Biochemist: What surface does the binder cover on this target, a HEPN domain-containing protein of the SAV-6107-like kind from Actinomycetota?

Structural biologist: A mostly helical face, where small hydrophobic side chains lie among arginines and acidic residues. Every structure and outcome here is computed, and none is measured.

Biochemist: The target sequence is: MTTGNAIETKVVVDAHRLLDQAIRIADDGDLVADRAERYRLYYLAALRTAGAALAVLESRRRAPRGQRNAWVRLGAQGSTAPESGVERFADFFAAHSVVRQRIETGLVHDVEQAAVARLRVGLTDFIATTESILADYEQGKASSESRTA

The starting design, a 75-residue minibinder, is: EEERERLRRLKEAVEAFKSLLRVVVEMLDDAMSQNKNSSNPELLANVVKILFYYLSRRLRRLNRRDDEDDDEDDD

Each candidate is compared with its parent, the best design so far. Does Met27→Gly + Ile50→Tyr weaken the binder's hold?

Structural biologist: Yes, the predicted hold is weaker. In the parent, Met27 on the binder's first helix rests against target Arg120 and Val121, while Ile50 on the second meets target Val121, Thr124 and Asp125. The candidate has no reliable placement on the target. Glycine may leave a hollow and tyrosine may crowd the site, but the two effects can't be separated. The parent stays.

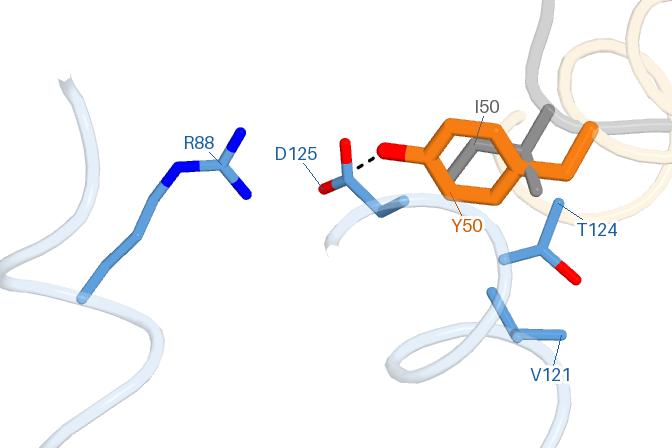
Ile50→Tyr beside target Arg88, Val121, Thr124 and Asp125, with the old side chain gray, the new one orange and target residues blue. Each close-up shows one of several predicted models, with close polar atoms joined by dashes; the description keeps to bonds found in a majority of the models.

Biochemist: Does Val14→Ile + Glu15→Lys lose or gain affinity?

Structural biologist: It gains predicted affinity and becomes the parent. Neither position, both on the first helix, touches the target consistently before or after, so contacts don't explain the gain. Isoleucine suits a helix somewhat better than valine, and lysine reverses a charge, but neither is tried alone.

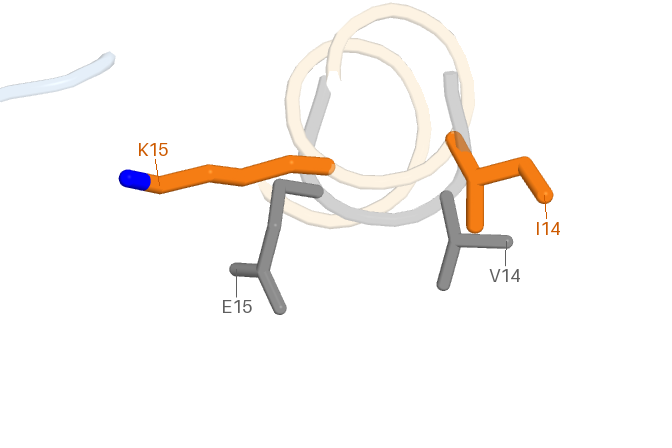
Val14→Ile + Glu15→Lys, with no target residue near enough to draw.

Biochemist: How does Asp30→Val in the binder alter recognition of the target?

Structural biologist: Predicted recognition improves, and valine is carried forward. The aspartate, on the first helix, lies against target Ala114, Ala117 and Arg118, forming a salt bridge with that arginine. Valine gives up the bridge and Ala114, keeps touching Ala117 and Arg118, and reaches Val121. I infer that covering this nonpolar patch is worth more than the charge pair. Elsewhere, binder Ser19 picks up the target's own Asp30, while binder Met27 and Gln34 lose touch with target Arg120 and Arg118, respectively.

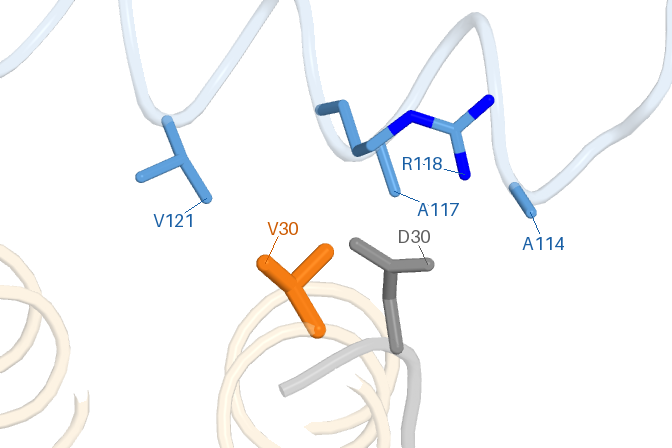
Asp30→Val beside target Ala114, Ala117, Arg118 and Val121.

Biochemist: Describe how Val23→Met + Val30→Thr binds compared with the parent.

Structural biologist: Far more weakly, by prediction, so both valines stay. In the parent, binder Val23 sits against target Asp30, and binder Val30 covers target Ala117, Arg118 and Val121. The candidate finds no convincing position. Methionine may be too long for its space, and threonine puts a hydroxyl on the nonpolar patch. Still, the starting design docks with aspartate at position 30, so polarity there is a doubtful explanation by itself.

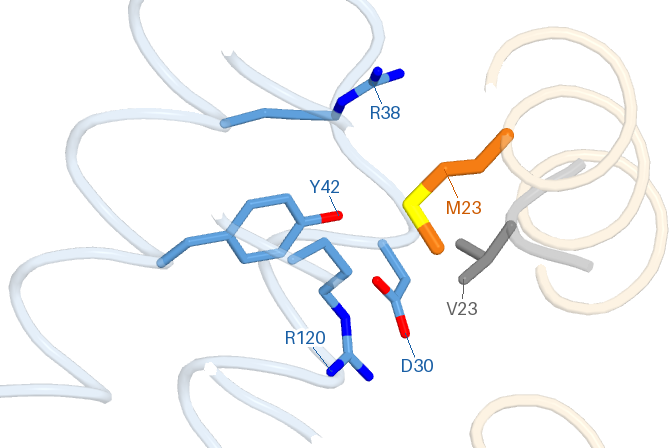
Val23→Met beside target Asp30, Arg38, Tyr42 and Arg120.

Biochemist: What does Met27→Gln do to complex formation?

Structural biologist: Complex formation is predicted to be strongly disfavoured, and the parent stays. Methionine rests on target Val121, whereas with glutamine no dependable complex emerges. The two are similar in length, but glutamine ends in an amide that needs water or hydrogen-bond partners, and a valine side chain offers none. The position probably needs hydrophobic bulk, which the earlier glycine also lacks.

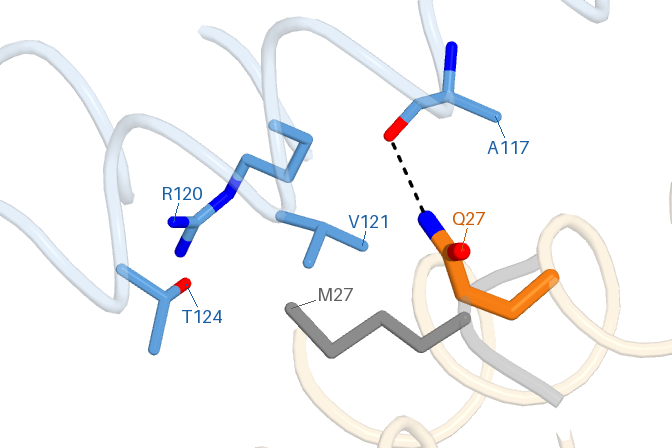
Met27→Gln beside target Ala117, Arg120, Val121 and Thr124.

Biochemist: Does Asn35→Ala + Asp66→Ile loosen the hold?

Structural biologist: No, the modelled hold becomes firmer, and this is the new parent. Position 35 on the first helix and position 66 on the second have no lasting target contact in either form. Binder Lys15 now meets target Leu31, while binder Tyr53 leaves target Ile127 and binder Arg57 leaves target Ile23. Alanine favours a helix more than asparagine does, so the benefit could be indirect, though neither replacement can be credited alone.

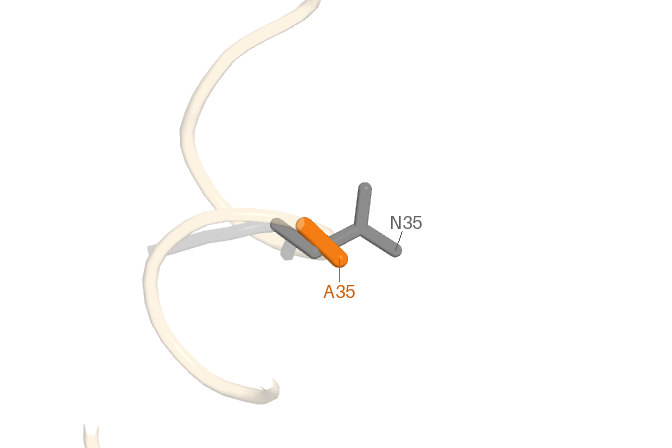
Asn35→Ala, with no target residue within drawing range.

Biochemist: On this parent, does Met27→Gln gain or lose affinity?

Structural biologist: It loses a great deal of predicted affinity and is dropped. Met27 still lies against target Val121 in the parent, and glutamine again leaves the docking unresolved. The replacements at 35 and 66 apparently can't make up for that hydrophobic contact.

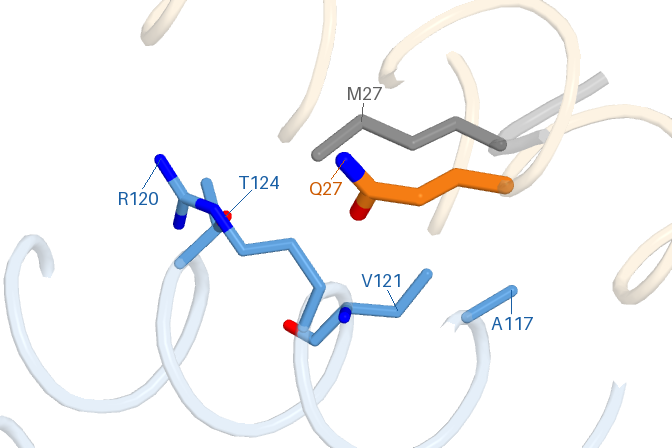
Met27→Gln near target Ala117, Arg120, Val121 and Thr124.

Biochemist: How does Met27→Gln + Ala45→Lys affect recognition?

Structural biologist: Predicted recognition worsens greatly, so neither is kept. Ala45, on the binder's second helix, has no regular partner on the target. Methionine's contact with target Val121 is gone, along with any credible placement. Glutamine alone does as much, so this says little about lysine.

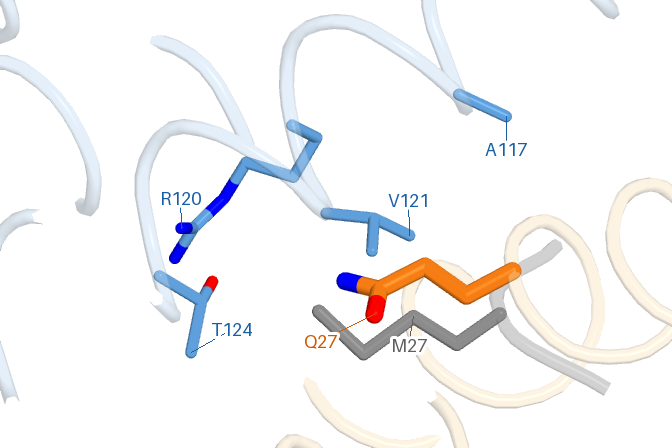
Met27→Gln with target Ala117, Arg120, Val121 and Thr124 around it.

Biochemist: How does the Pro41→Ala candidate bind relative to the parent?

Structural biologist: It is predicted to bind far more weakly, and proline stays. Neither residue steadily touches the target from this spot early in the second helix, yet the interface shifts. Binder Arg22 loses target Arg38, and binder Asn46 loses its hydrogen bond to target Asp125. Binder Arg57 and Arg58 settle against target Ile23 and Asp27, respectively, but Arg58 also nears the like charge of target Arg120. Proline restricts the backbone and often suits the start of a helix, so it may help set how the two helices are presented.

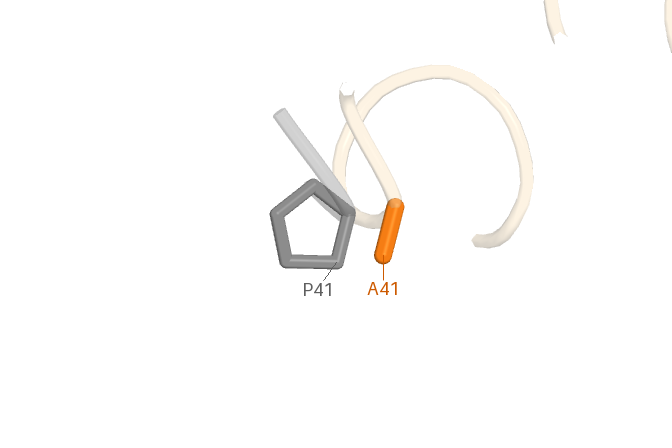
Pro41→Ala, with no target residue close enough to show.

Biochemist: What is the outlook for complex formation with Leu7→Glu + Ser38→Ala?

Structural biologist: It is predicted to be disfavoured, and the parent stands. Position 7 in the binder's first helix and position 38 in its loop stay clear of any steady target contact. Binder Arg58 gains packing against target Asp27, and the bond from binder Asn46 to target Asp125 disappears. Those shifts hardly explain the result. Losing a leucine's packing or a loop hydroxyl might unsettle the binder itself.

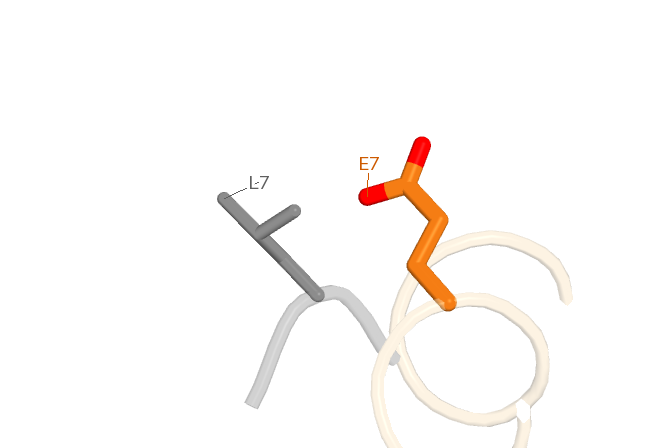
Leu7→Glu, with no target residue near enough to appear.

Biochemist: Is the hold reduced by Leu43→Val + Asn63→Val?

Structural biologist: No, the predicted hold is about the same, so the parent is retained. Both positions are on the second helix, without consistent target contact before or after. Binder Ser19 loses target Asp30, binder Arg61 loses target Ile23, and Asn46 again lets go of target Asp125. These contacts seem to matter little here.

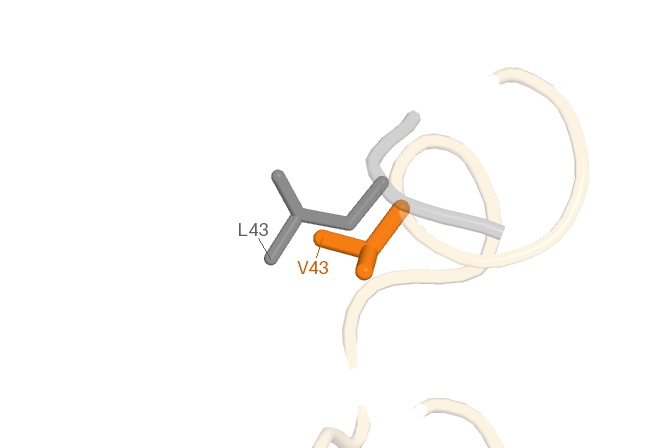
Leu43→Val, with no target residue in drawing range.

Biochemist: Does affinity rise or fall with Met27→Gln + Asp71→Ala?

Structural biologist: Predicted affinity falls sharply, and the pair is discarded. Asp71 lies in the binder's acidic tail end and has no stable target contact. Without methionine against target Val121, the candidate has no trustworthy docking, and removing that charge provides no rescue.

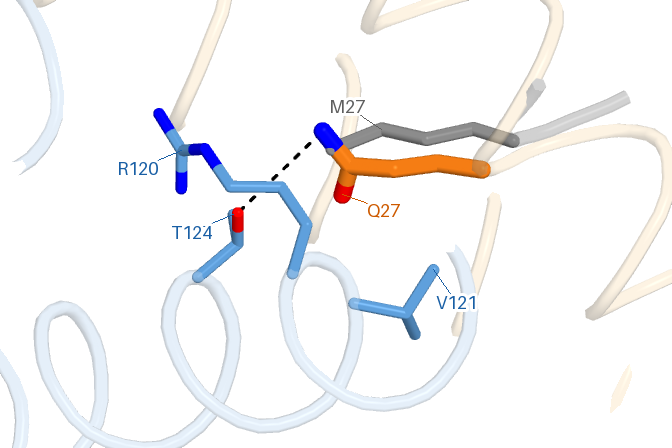
Met27→Gln beside target Arg120, Val121 and Thr124.

Biochemist: What happens to recognition with Ser19→Ala + Met27→Gln?

Structural biologist: It is predicted to be much worse, and the parent remains. Binder Ser19 touches target Asp30 and Leu31 in the parent, further back along the helix from Met27's contact with target Val121. The candidate can't be placed with confidence. Alanine removes only a hydroxyl, and any effect of that is masked by glutamine.

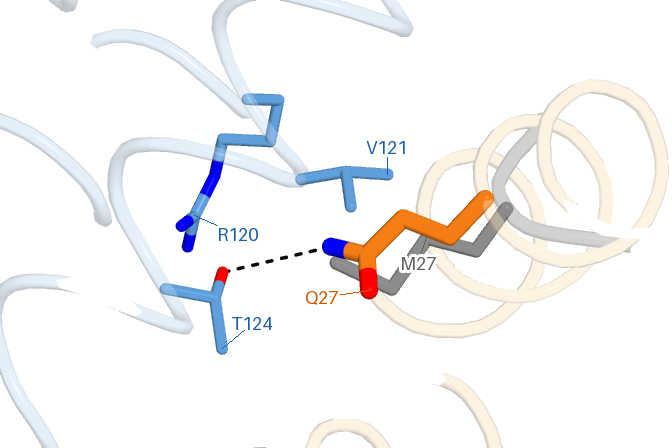
Met27→Gln near target Arg120, Val121 and Thr124.

Biochemist: Describe the binding of Met27→Gln + Arg58→Ser against the parent.

Structural biologist: The computed binding is far weaker, so neither carries forward. Arg58, on the binder's second helix, forms salt bridges with target Asp27 and Asp30. Serine is too short and has no charge to replace them, and methionine's contact with target Val121 goes too. No clear binding mode remains, but with glutamine present we can't tell what the bridges are worth.

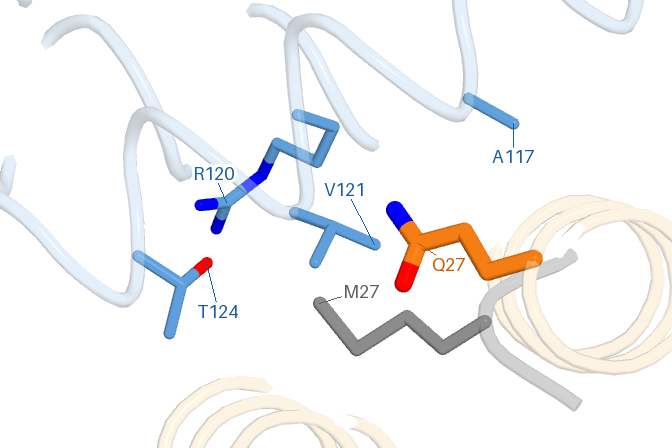
Met27→Gln among target Ala117, Arg120, Val121 and Thr124.

Biochemist: What should Asp70→Glu do to complex formation?

Structural biologist: It is predicted to leave it essentially unaffected, and the parent is kept. The side chain lengthens by a methylene and keeps its charge, near the end of the binder where neither residue engages the target steadily.

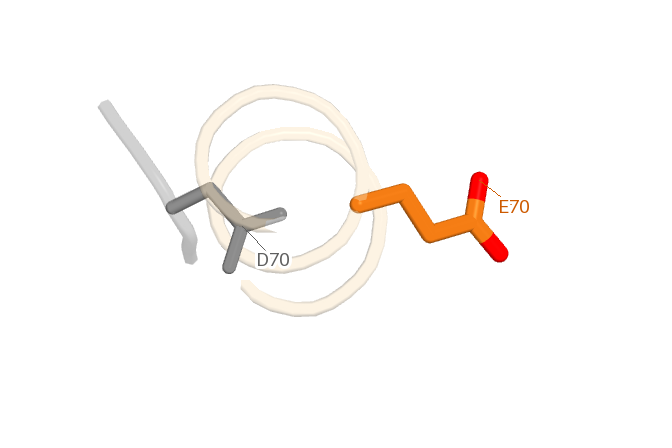
Asp70→Glu, with the old binder laid onto the new pose and no target residue near enough to draw.

Biochemist: Does Leu51→Val weaken the hold?

Structural biologist: No, the expected hold is much the same, and leucine stays. Although it follows Ile50 on the binder's second helix, position 51 makes no persistent target contact with either side chain. The hydrogen bond from binder Asn46 to target Asp125 drops out again, suggesting that it is dispensable.

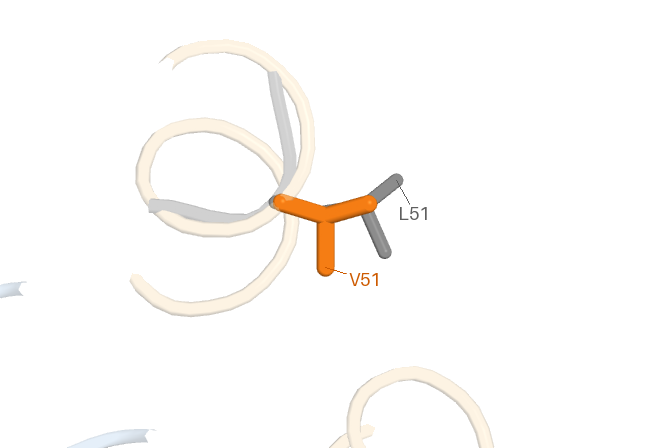
Leu51→Val, with no target residue close enough to include.

Biochemist: Does Met27→Gln + Asn37→Glu lose or gain affinity?

Structural biologist: It loses heavily in predicted affinity and is set aside. Binder Asn37, at the end of the first helix, has no steady target partner. The candidate lacks a reliable position, and trading methionine for an amide beside target Val121 is probably enough to account for that.

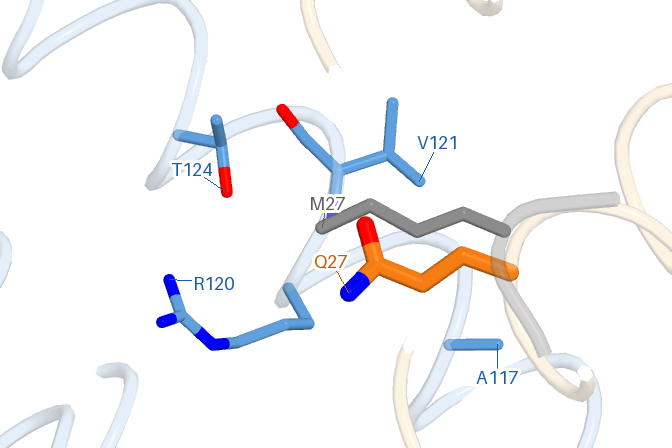
Met27→Gln alongside target Ala117, Arg120, Val121 and Thr124.

Biochemist: Which design comes out best overall?

Structural biologist: The one carrying Val14→Ile + Glu15→Lys + Asp30→Val + Asn35→Ala + Asp66→Ile. It is predicted to bind far better than the start, with a confidently modelled interface. Its sequence is: EEERERLRRLKEAIKAFKSLLRVVVEMLDVAMSQAKNSSNPELLANVVKILFYYLSRRLRRLNRRIDEDDDEDDD

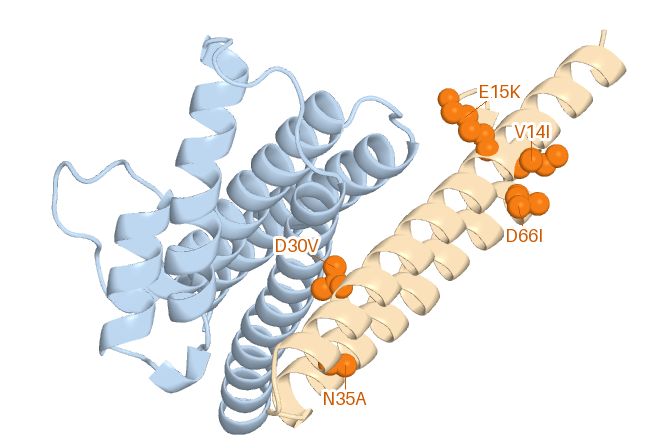
The whole final complex, with the target pale blue, the binder pale orange and side chains that differ from the start as orange spheres.

Biochemist: So what does this target want from a binder?

Structural biologist: The predictions favour hydrophobic cover around target Val121, supplied by binder Met27, Val30 and Ile50. The evidence is clearest for methionine over glutamine at 27 and valine over aspartate at 30. Beside them, binder Tyr53 lies on target Thr124 and Ala128 and hydrogen-bonds to Glu131, while binder Tyr54 lies on target Arg120 and hydrogen-bonds to Asp30.

Complementary charges surround that centre. Binder Glu26 pairs with target Arg38, Arg57 with target Glu131, Arg58 with target Asp27 and Asp30, and Arg61 with target Asp27, though none is tested in isolation.

The predictions also favour keeping binder Pro41, despite its lack of direct contact. They argue against glutamine at 27 and against the pairs Met27→Gly + Ile50→Tyr, Val23→Met + Val30→Thr and Leu7→Glu + Ser38→Ala. Positions off the interface can help or hurt, but no accompanying replacement tried here makes up for losing Met27.